# Side-chain substitutions in a minibinder against a Bacillaceae GIY-YIG nuclease family protein

The site on this GIY-YIG nuclease family protein from Bacillaceae poses a problem of mixed chemistry. Along a helix and the loop that follows it, phenylalanine rings lie among charged and hydroxyl-bearing side chains. A binder has to cover the nonpolar surface while leaving the polar groups with partners or with access to water.

Target sequence: MDKQQLKRDYKQTHTLMGVYTITNLVNSKMYVGSSMDLAKIINRHQFELKFKTHFNKDLQKEWDLYGKDNFSFQILEKIKPEEEIVLDYNDLNKYTNRIRDLEEKWHEALRADDKYVVKI

Starting sequence of the 91-residue minibinder: MEEYKKKAFQQVIDQLKKMLNNDEYEILKESEAAIYFSIGGFEFNAIIDGDIIHLFLDDNEYLLDFDKDDGEAEFEEDSKEELKQFLEENQ

Predicted complex (target, then binder):
Amino acid sequence: MDKQQLKRDYKQTHTLMGVYTITNLVNSKMYVGSSMDLAKIINRHQFELKFKTHFNKDLQKEWDLYGKDNFSFQILEKIKPEEEIVLDYNDLNKYTNRIRDLEEKWHEALRADDKYVVKI
Amino acid sequence: MEEYKKKAFQQVIDQLKKMLNNDEYEILKESEAAIYFSIGGFEFNAIIDGDIIHLFLDDNEYLLDFDKDDGEAEFEEDSKEELKQFLEENQ
């Protein structure tokens, strides 16, 4: 196993997948999303919002208006890969579908709980 | 946007065009230190922060070293290899 393969194995083994929210604490509006790498996507959102190039225009506008201290990032549910040595890219694609389904379930559950929630 | 940042962002785009073998791109959004753009069906957000350009694609982050005195931008070695592999696997 070459060094590049070992790096990919290590990253995949320690990566947490799942569903997260960004909540505007001023108006209780929740933005729900999912990711194959929760830490990286949250870092990306924070960078994009700070530098004003976030793709979600509503979130960017609220971030600029209320400021970062009025937003909460929360992980709703994590999925750990069942196999610690997932080496095949096709195996990772099955988790993509699971995470999208999990995001939709959380979106529906939050709406059923009368939360103001939109997709990110 | 300052000229040295425009030069740096064009170098990022030019290197990505070569990696993707695609001459077409579209700027989707800009700010004083960032551009959000698409090439070949991939959407990138490139952000200058200090001596680093942070290039975001999906759930991944890639880094370029940036010299604001001459606007030169160069991929960190590990980022270049990882990005090439990601693009090959997702084209």
């Amino acid at each position: 196993m070459d060094k590049q393969q070992l790096k990919r194995d290590y990253k995949q083994t320690h990566t947490l997948m799942g569903v997260y929210t960004i909540t505007n604490l001023v108006n209780s509006k929740m933005y729900v999303g999912s990711s194959m790498d929760l830490a990286k996507i949250i870092n990306r959102h924070q960078f994009e919002l700070k530098f004003k190039t976030h793709f979600n225009k509503d979130l960017q506008k609220e971030w600029d208006l209320y400021g970062k201290d009025n937003f909460s990032f929360q992980i709703l549910e994590k999925i750990k890969p069942e196999e610690e040595i997932v080496l095949d890219y096709n195996d990772l694609n099955k988790y993509t579908n699971r995470i999208r389904d999990l995001e939709e379930k959380w979106h529906e559950a939050l709406r059923a709980d009368d939360k103001y929630v939109v997709k990110i | 946007m300052e000229e040295y940042k425009k030069k740096a962002f064009q170098q990022v785009i030019d290197q990505l065009k070569k990696m993707l073998n695609n001459d077409e791109y579209e700027i989707l959004k800009e700010s004083e230190a960032a551009i959000y753009f698409s090439i070949g069906g991939f959407e990138f957000n490139a952000i200058i922060d200090g001596d680093i350009i942070h290039l975001f694609l999906d759930d991944n982050e890639y880094l370029l070293d940036f010299d604001k005195d001459d606007g030169e931008a160069e991929f960190e070695e590990d980022s270049k290899e990882e990005l090439k592999q990601f693009l090959e696997e997702n084209q």

The starting binder meets the target with strands 1 to 4 and their adjoining loops, mainly at target R44, F47, E48 and F51 in the helix and K52 to F55 in the loop. All structures and binding outcomes here are predictions, with no experimental measurement behind them. Each round alters the parent, meaning the best design so far, and is judged against it. Substitutions always refer to the binder.

## Round 1: K29Q

There is reason to expect that K29Q makes binding neither stronger nor weaker. In strand 1, K29 rests against target T53 and hydrogen-bonds to the backbone of target H54. Glutamine keeps the T53 contact and bonds to the backbone of target K52 instead, so one polar contact seems to stand in for another. The parent is retained.

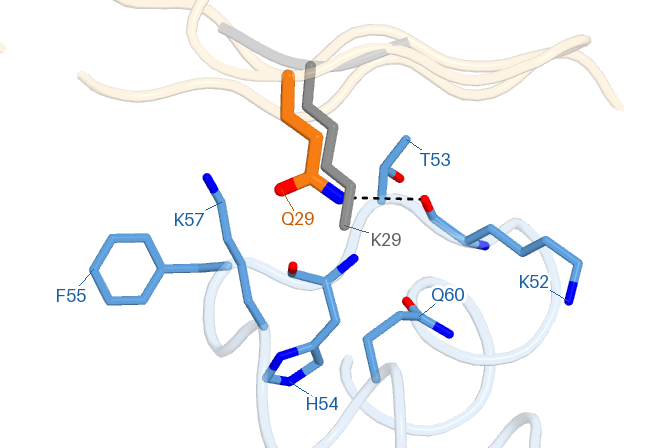
K29Q near target K52, T53 and H54, with the old side chain in gray, the new one in orange and target residues in blue. Here and below, any dashes link polar atoms that lie close in one sampled model; only those that persist from model to model count as bonds in the text.

## Round 2: E89P

What is modeled here is E89P, and it appears to leave binding unaffected. Binder E89, in helix 2, only grazes target Y89, and proline makes no persistent contact. Proline can disrupt a helix, but this close to the chain's end there is probably little to disturb. The substitution is set aside.

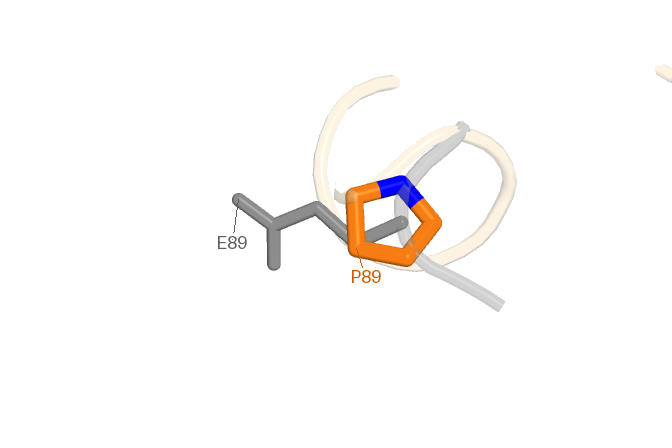
E89P, with the old binder overlaid on the new pose and no target residue near enough to draw.

## Round 3: A33Y and Y36F

In the A33Y/Y36F variant, the predicted hold on the target is much weaker. In the parent, loop residue A33 lies against target F51, and Y36 in strand 2 against target F55. The variant cannot be placed reliably on the target. A large ring at 33 may crowd F51, but its effect cannot be separated from the loss of the hydroxyl at 36. Neither is kept.

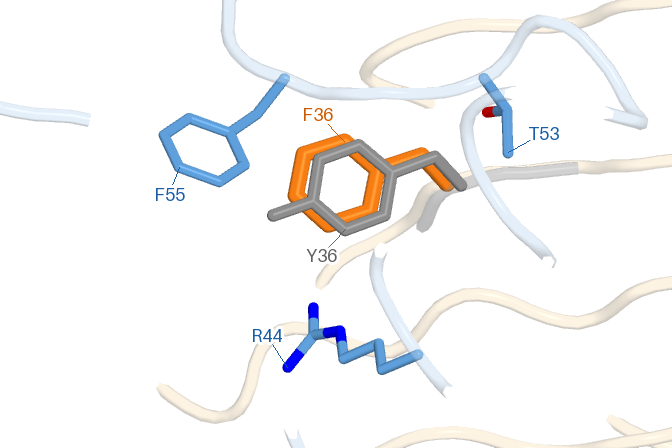
Y36F with target R44, T53 and F55.

## Round 4: D59E

According to the prediction, the D59E variant binds better than the parent. Loop residue D59 hydrogen-bonds to target S35 and the backbone of target M36. Glutamate preserves both bonds, adds one to the backbone of target D37, and lies against S35 and M36. Binder E61 also gains a hydrogen bond to target N43. The extra methylene plausibly lets the carboxylate reach more donors. This variant becomes the parent.

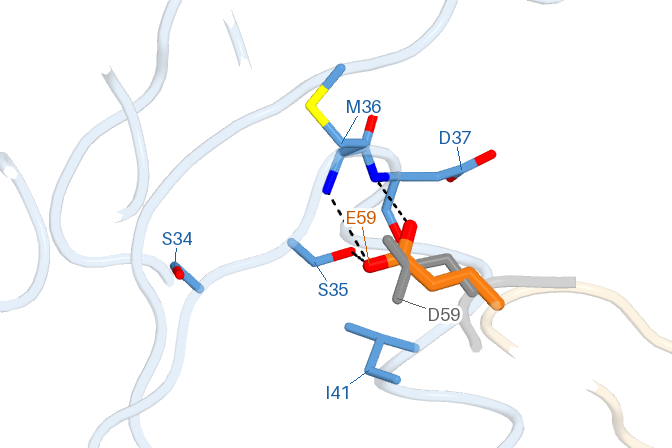
D59E beside target S35, M36 and D37.

## Round 5: F56V

F56V is expected to make binding far weaker. From strand 4, F56 presses against target R44 and F47, where an aromatic ring suits both the arginine side chain and the neighboring ring. With valine, no dependable bound arrangement emerges, probably because it is too short to cover this surface. F56 stays.

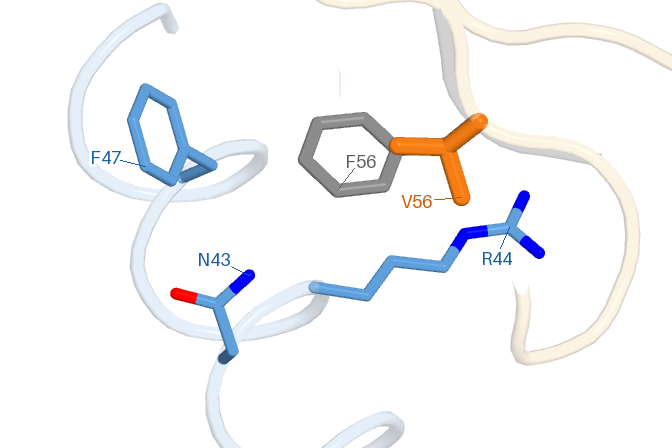
F56V overlaid on the earlier design's pose, with target N43, R44 and F47.

## Round 6: I47Y and Q85L

Modeled together, I47Y and Q85L appear to impair binding severely. I47, in strand 3, nestles against target F47, E48 and F51, whereas Q85 in helix 2 has no lasting contact. The variant's position on the target is uncertain. Crowding by tyrosine is the likelier cause, although this pair does not isolate it. The parent is unchanged.

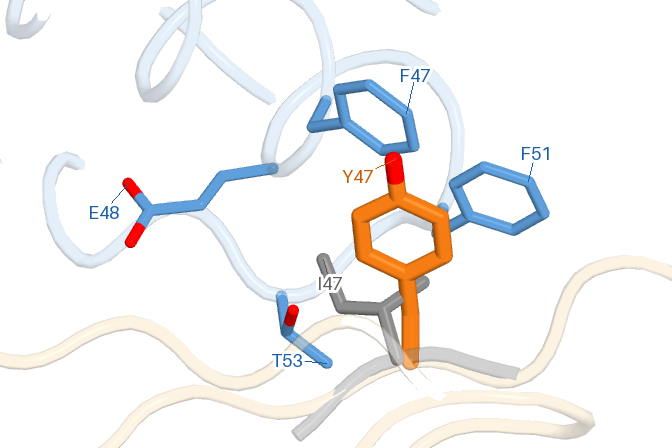
I47Y overlaid on the earlier design's pose, with target F47, E48, F51 and T53.

## Round 7: Y36R

In the Y36R variant, the binder's computed hold on the target is much stronger. Tyrosine offers only packing against target F55. Arginine keeps that packing and adds a salt bridge to target E48 and a hydrogen bond to the backbone of target T53. Its long chain and charged tip appear to serve the nonpolar and polar parts of the site at once.

Some contacts lapse: binder K29 with the target H54 backbone, binder E61 with target N43, and the packing of binder N45 on target E48. The gains evidently outweigh them, and Y36R is carried forward.

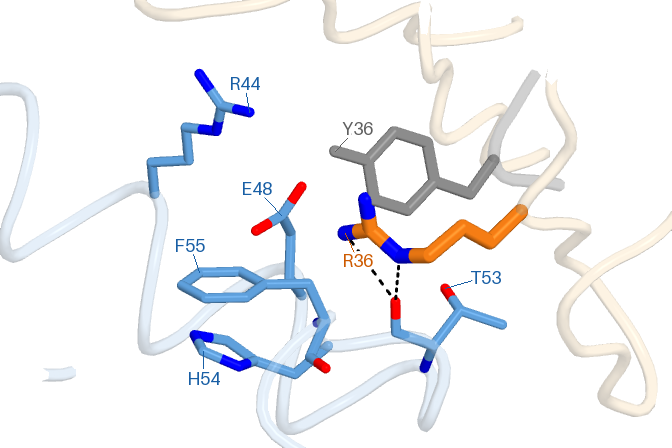
Y36R among target R44, E48, T53 and F55.

## Round 8: K29V and D70K

The K29V/D70K variant is predicted to bind better than the parent. Valine touches target T53 just as lysine does, and loop position 70 has no sustained contact as either aspartate or lysine. The contacts therefore do not explain the gain. Valine's preference for strands or the binder's reduced negative charge could contribute, but neither substitution can be credited alone. Both enter the parent.

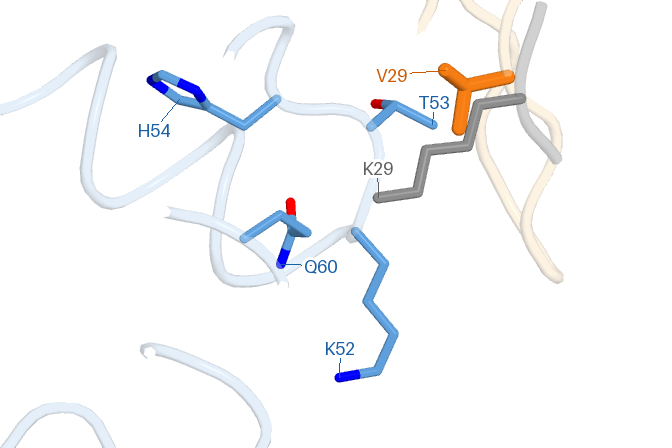
K29V near target K52, T53 and H54.

## Round 9: I48V

There is reason to expect that I48V neither strengthens nor weakens binding. Either side chain at this strand 3 position only brushes target F51, so the missing carbon probably matters little to the interface. Binder F56 loses its contact with target E48 at no apparent cost. I48 is retained.

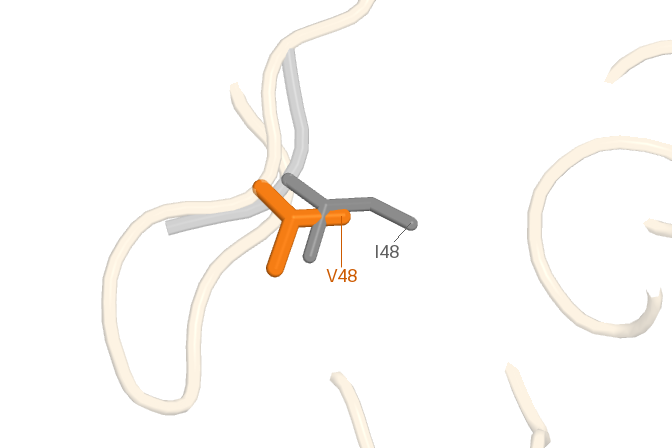
I48V, with no target residue close enough to be shown.

## Round 10: I35F

What is modeled in this case is I35F, and it appears to impair binding. Both residues at this strand 2 position make only marginal contact with target T53. Binder S31 gains packing on target K52, while the F56 contact with target E48 again drops out. These shifts do not clearly account for the decline, and the larger ring may instead fit poorly within the binder. I35 stays.

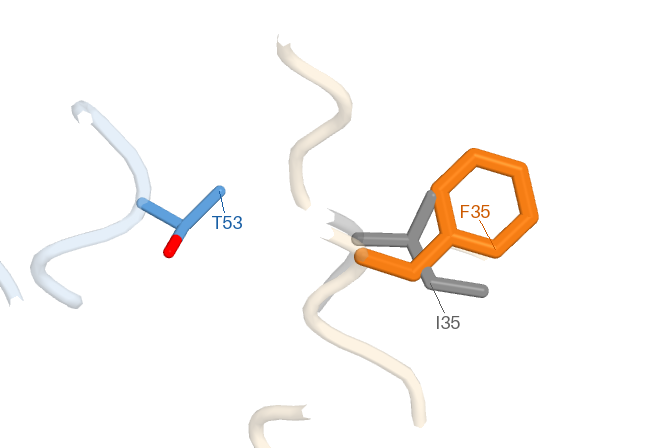
I35F with target T53.

## Round 11: E43P and I47T

With E43P and I47T, the predicted hold on the target is far weaker. In strand 3 of the parent, E43 skims target F55, and I47 lies against target F47, E48 and F51. The variant yields no trustworthy complex. Proline removes a backbone donor from a strand, and threonine puts a smaller, polar group against two aromatic rings. Either could be responsible, and both are discarded.

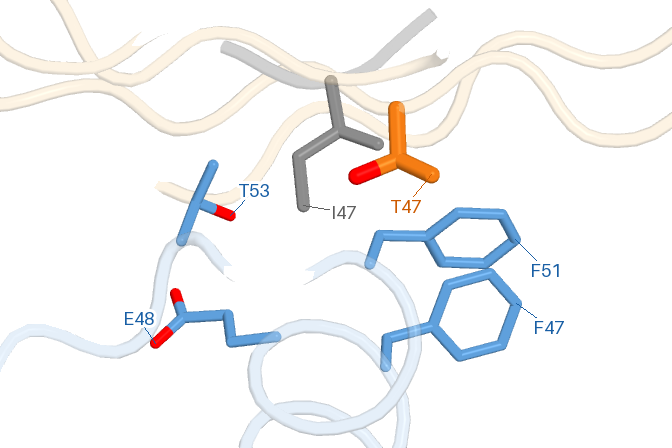
I47T with target F47, E48, F51 and T53.

## Round 12: V29Y

According to the prediction, the V29Y variant binds worse than the parent. Tyrosine keeps valine's contact with target T53 and adds a hydrogen bond to the target K52 backbone. Binder I47 also gains contact with T53, and binder E59 recovers bonds to target S35 and M36 that the parent lacks.

However, binder S31 and A33 both lose their contacts with target F51, and F56 loses target E48. The bulky ring may shift the adjoining loop away from F51, costing more than the new bonds return. V29 is retained.

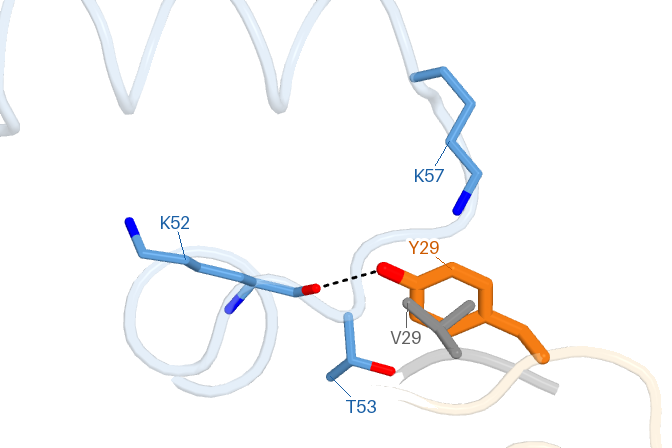
V29Y near target K52, T53 and K57.

## Round 13: A34K and I48Q

A34K and I48Q together are expected to make binding much weaker. A34, in strand 2, sits against target T53, while I48 hardly reaches target F51. No reliable binding geometry is found for the variant. Lysine may be too large for alanine's space, or glutamine may unsettle the binder's own packing. Neither is adopted.

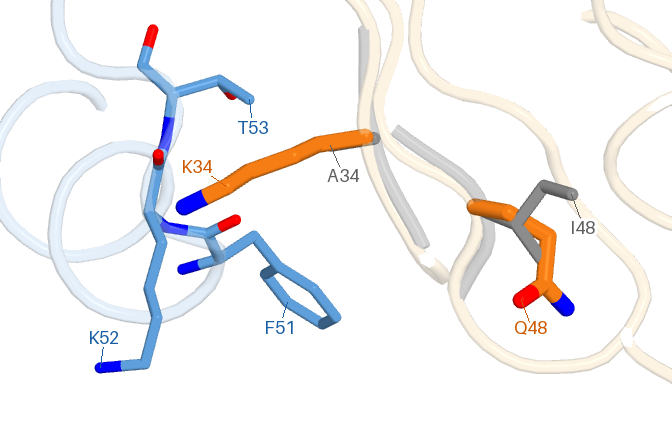
A34K and I48Q overlaid on the earlier design's pose, with target F51, K52 and T53.

## Round 14: A34S

Modeled alone, A34S appears to impair binding greatly. Serine still touches target T53, but binder V29 no longer does, F56 loses target E48, and binder R36 comes close to the like-charged target R44. New contacts from binder I47 to target T53 and from E59 to target S35 do not compensate. One inference is that a hydroxyl fits badly in this tight space and disturbs its neighbors. A34 stays.

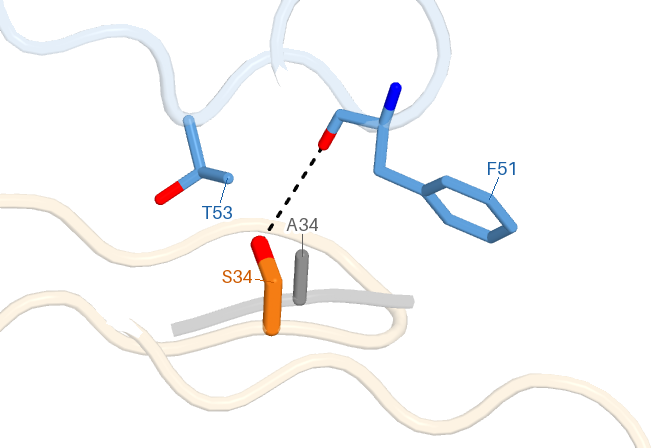
A34S beside target F51 and T53.

## Round 15: I47V

In the I47V variant, the modeled hold on the target is much weaker. Valine still meets target F47 and F51 but, unlike isoleucine, misses target E48. Binder A33 loses target F51, N45 loses its bond to the target T53 backbone, and F56 loses E48. Binder S31 and E59 gain contacts with target K52 and S35, respectively.

Removing a single carbon thus seems to loosen the center of the interface. This suggests a need for isoleucine's full shape, in keeping with the paired tyrosine and threonine variants. I47 is retained.

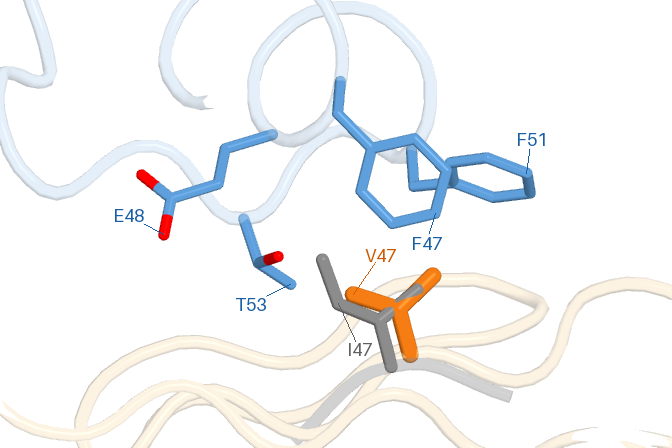
I47V facing target F47, E48, F51 and T53.

## Round 16: D49V

The prediction has the D49V variant binding far worse than the parent. Aspartate and valine at this strand 3 position both lie against target F47 and F51, and the only contact lost is that of binder F56 with target E48. The contacts leave so large a decline unexplained, but nonpolar character alone evidently brings no benefit beside these rings. D49 stays.

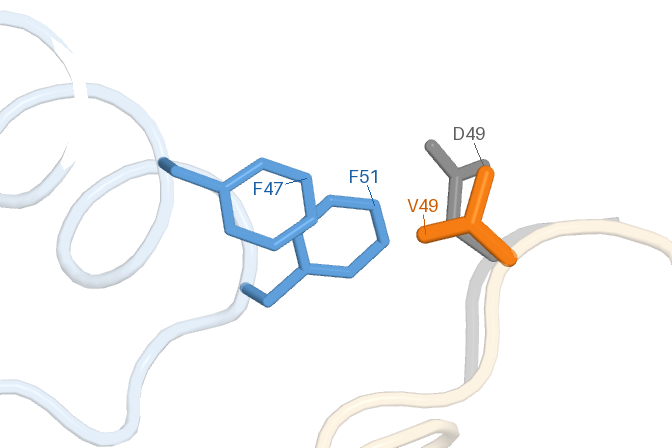
D49V with target F47 and F51.

## Round 17: D49Y

There is reason to expect that D49Y leaves binding about as strong as before. Tyrosine meets the same target rings, F47 and F51, as aspartate, and binder F56 again loses target E48. Negative charge therefore seems dispensable here. Valine's difficulty may lie in its branching next to the backbone, which aspartate and tyrosine both lack. The parent is kept.

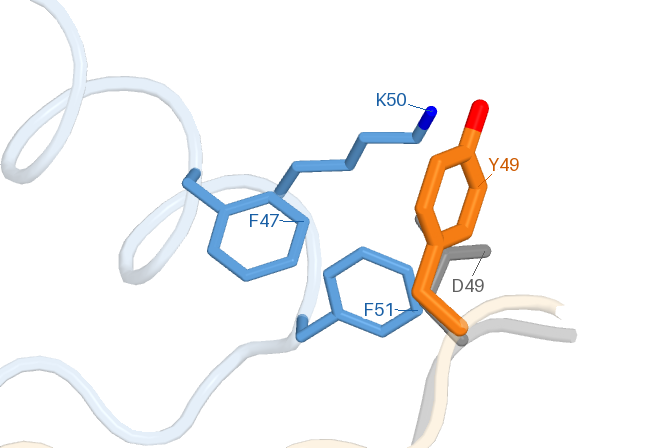
D49Y near target F47, K50 and F51.

## Round 18: D58N

What is modeled here is D58N, with no apparent effect on binding. This loop residue hydrogen-bonds to target R44 through its own backbone, which asparagine does equally well, so the side-chain charge probably contributes little. The contact of binder F56 with target E48 lapses without evident penalty. D58 is retained.

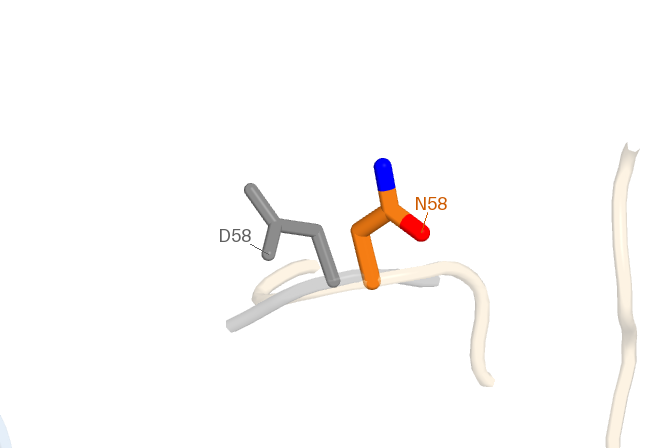
D58N, with no target residue near enough to appear.

## Round 19: A34G

In the A34G variant, the predicted hold on the target is essentially unchanged. Glycine keeps only a faint contact with target T53. Binder S31 gains packing on target K52, and F56 loses target E48. Taken with the serine result, this suggests that avoiding extra bulk or polarity at 34 matters more than alanine's methyl contact. The substitution is not carried forward.

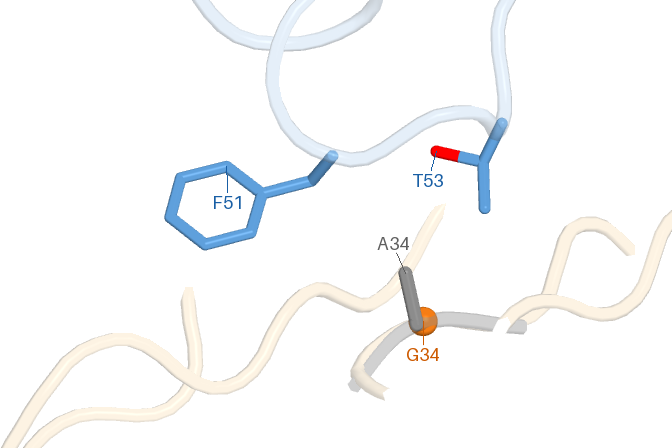
A34G beside target F51 and T53.

## The resulting design

The best design is the parent from round 8, carrying K29V, Y36R, D59E and D70K. It is predicted to bind far better than the starting design, with a confidently modeled interface.

Final sequence: MEEYKKKAFQQVIDQLKKMLNNDEYEILVESEAAIRFSIGGFEFNAIIDGDIIHLFLDENEYLLDFDKDKGEAEFEEDSKEELKQFLEENQ

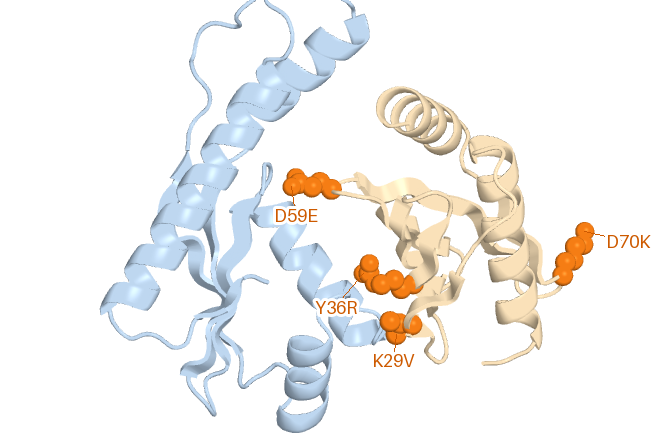
The whole final complex, with the target in pale blue, the binder in pale orange and side chains that differ from the start as orange spheres.

## What this target wants from a binder

The predictions favor close nonpolar packing on the target helix, with isoleucine at binder position 47 against target F47, E48 and F51, and phenylalanine at 56 against target R44 and F47. Valine is a poor replacement for either. They also favor arginine at 36, which pairs with target E48, bonds to the T53 backbone and covers F55. Binder N45 adds hydrogen bonds to E48 and T53, and binder H54 rests on F47, though neither is varied.

Near target F51 and T53, the models favor compact side chains: alanine or glycine at binder 34, and valine over tyrosine at 29, with the loop bearing S31 and A33 left against F51. Position 49 accepts aspartate or tyrosine, and 58, which acts through its backbone, accepts aspartate or asparagine. Glutamate is preferred to aspartate at 59 when introduced, although its contacts do not persist in the final model.

Beyond shortening the side chains at 47 and 56, the predictions advise against serine at 34, valine at 49 and phenylalanine at 35. An added hydrogen bond appears to be a poor trade if it comes with looser packing around the target's aromatic rings.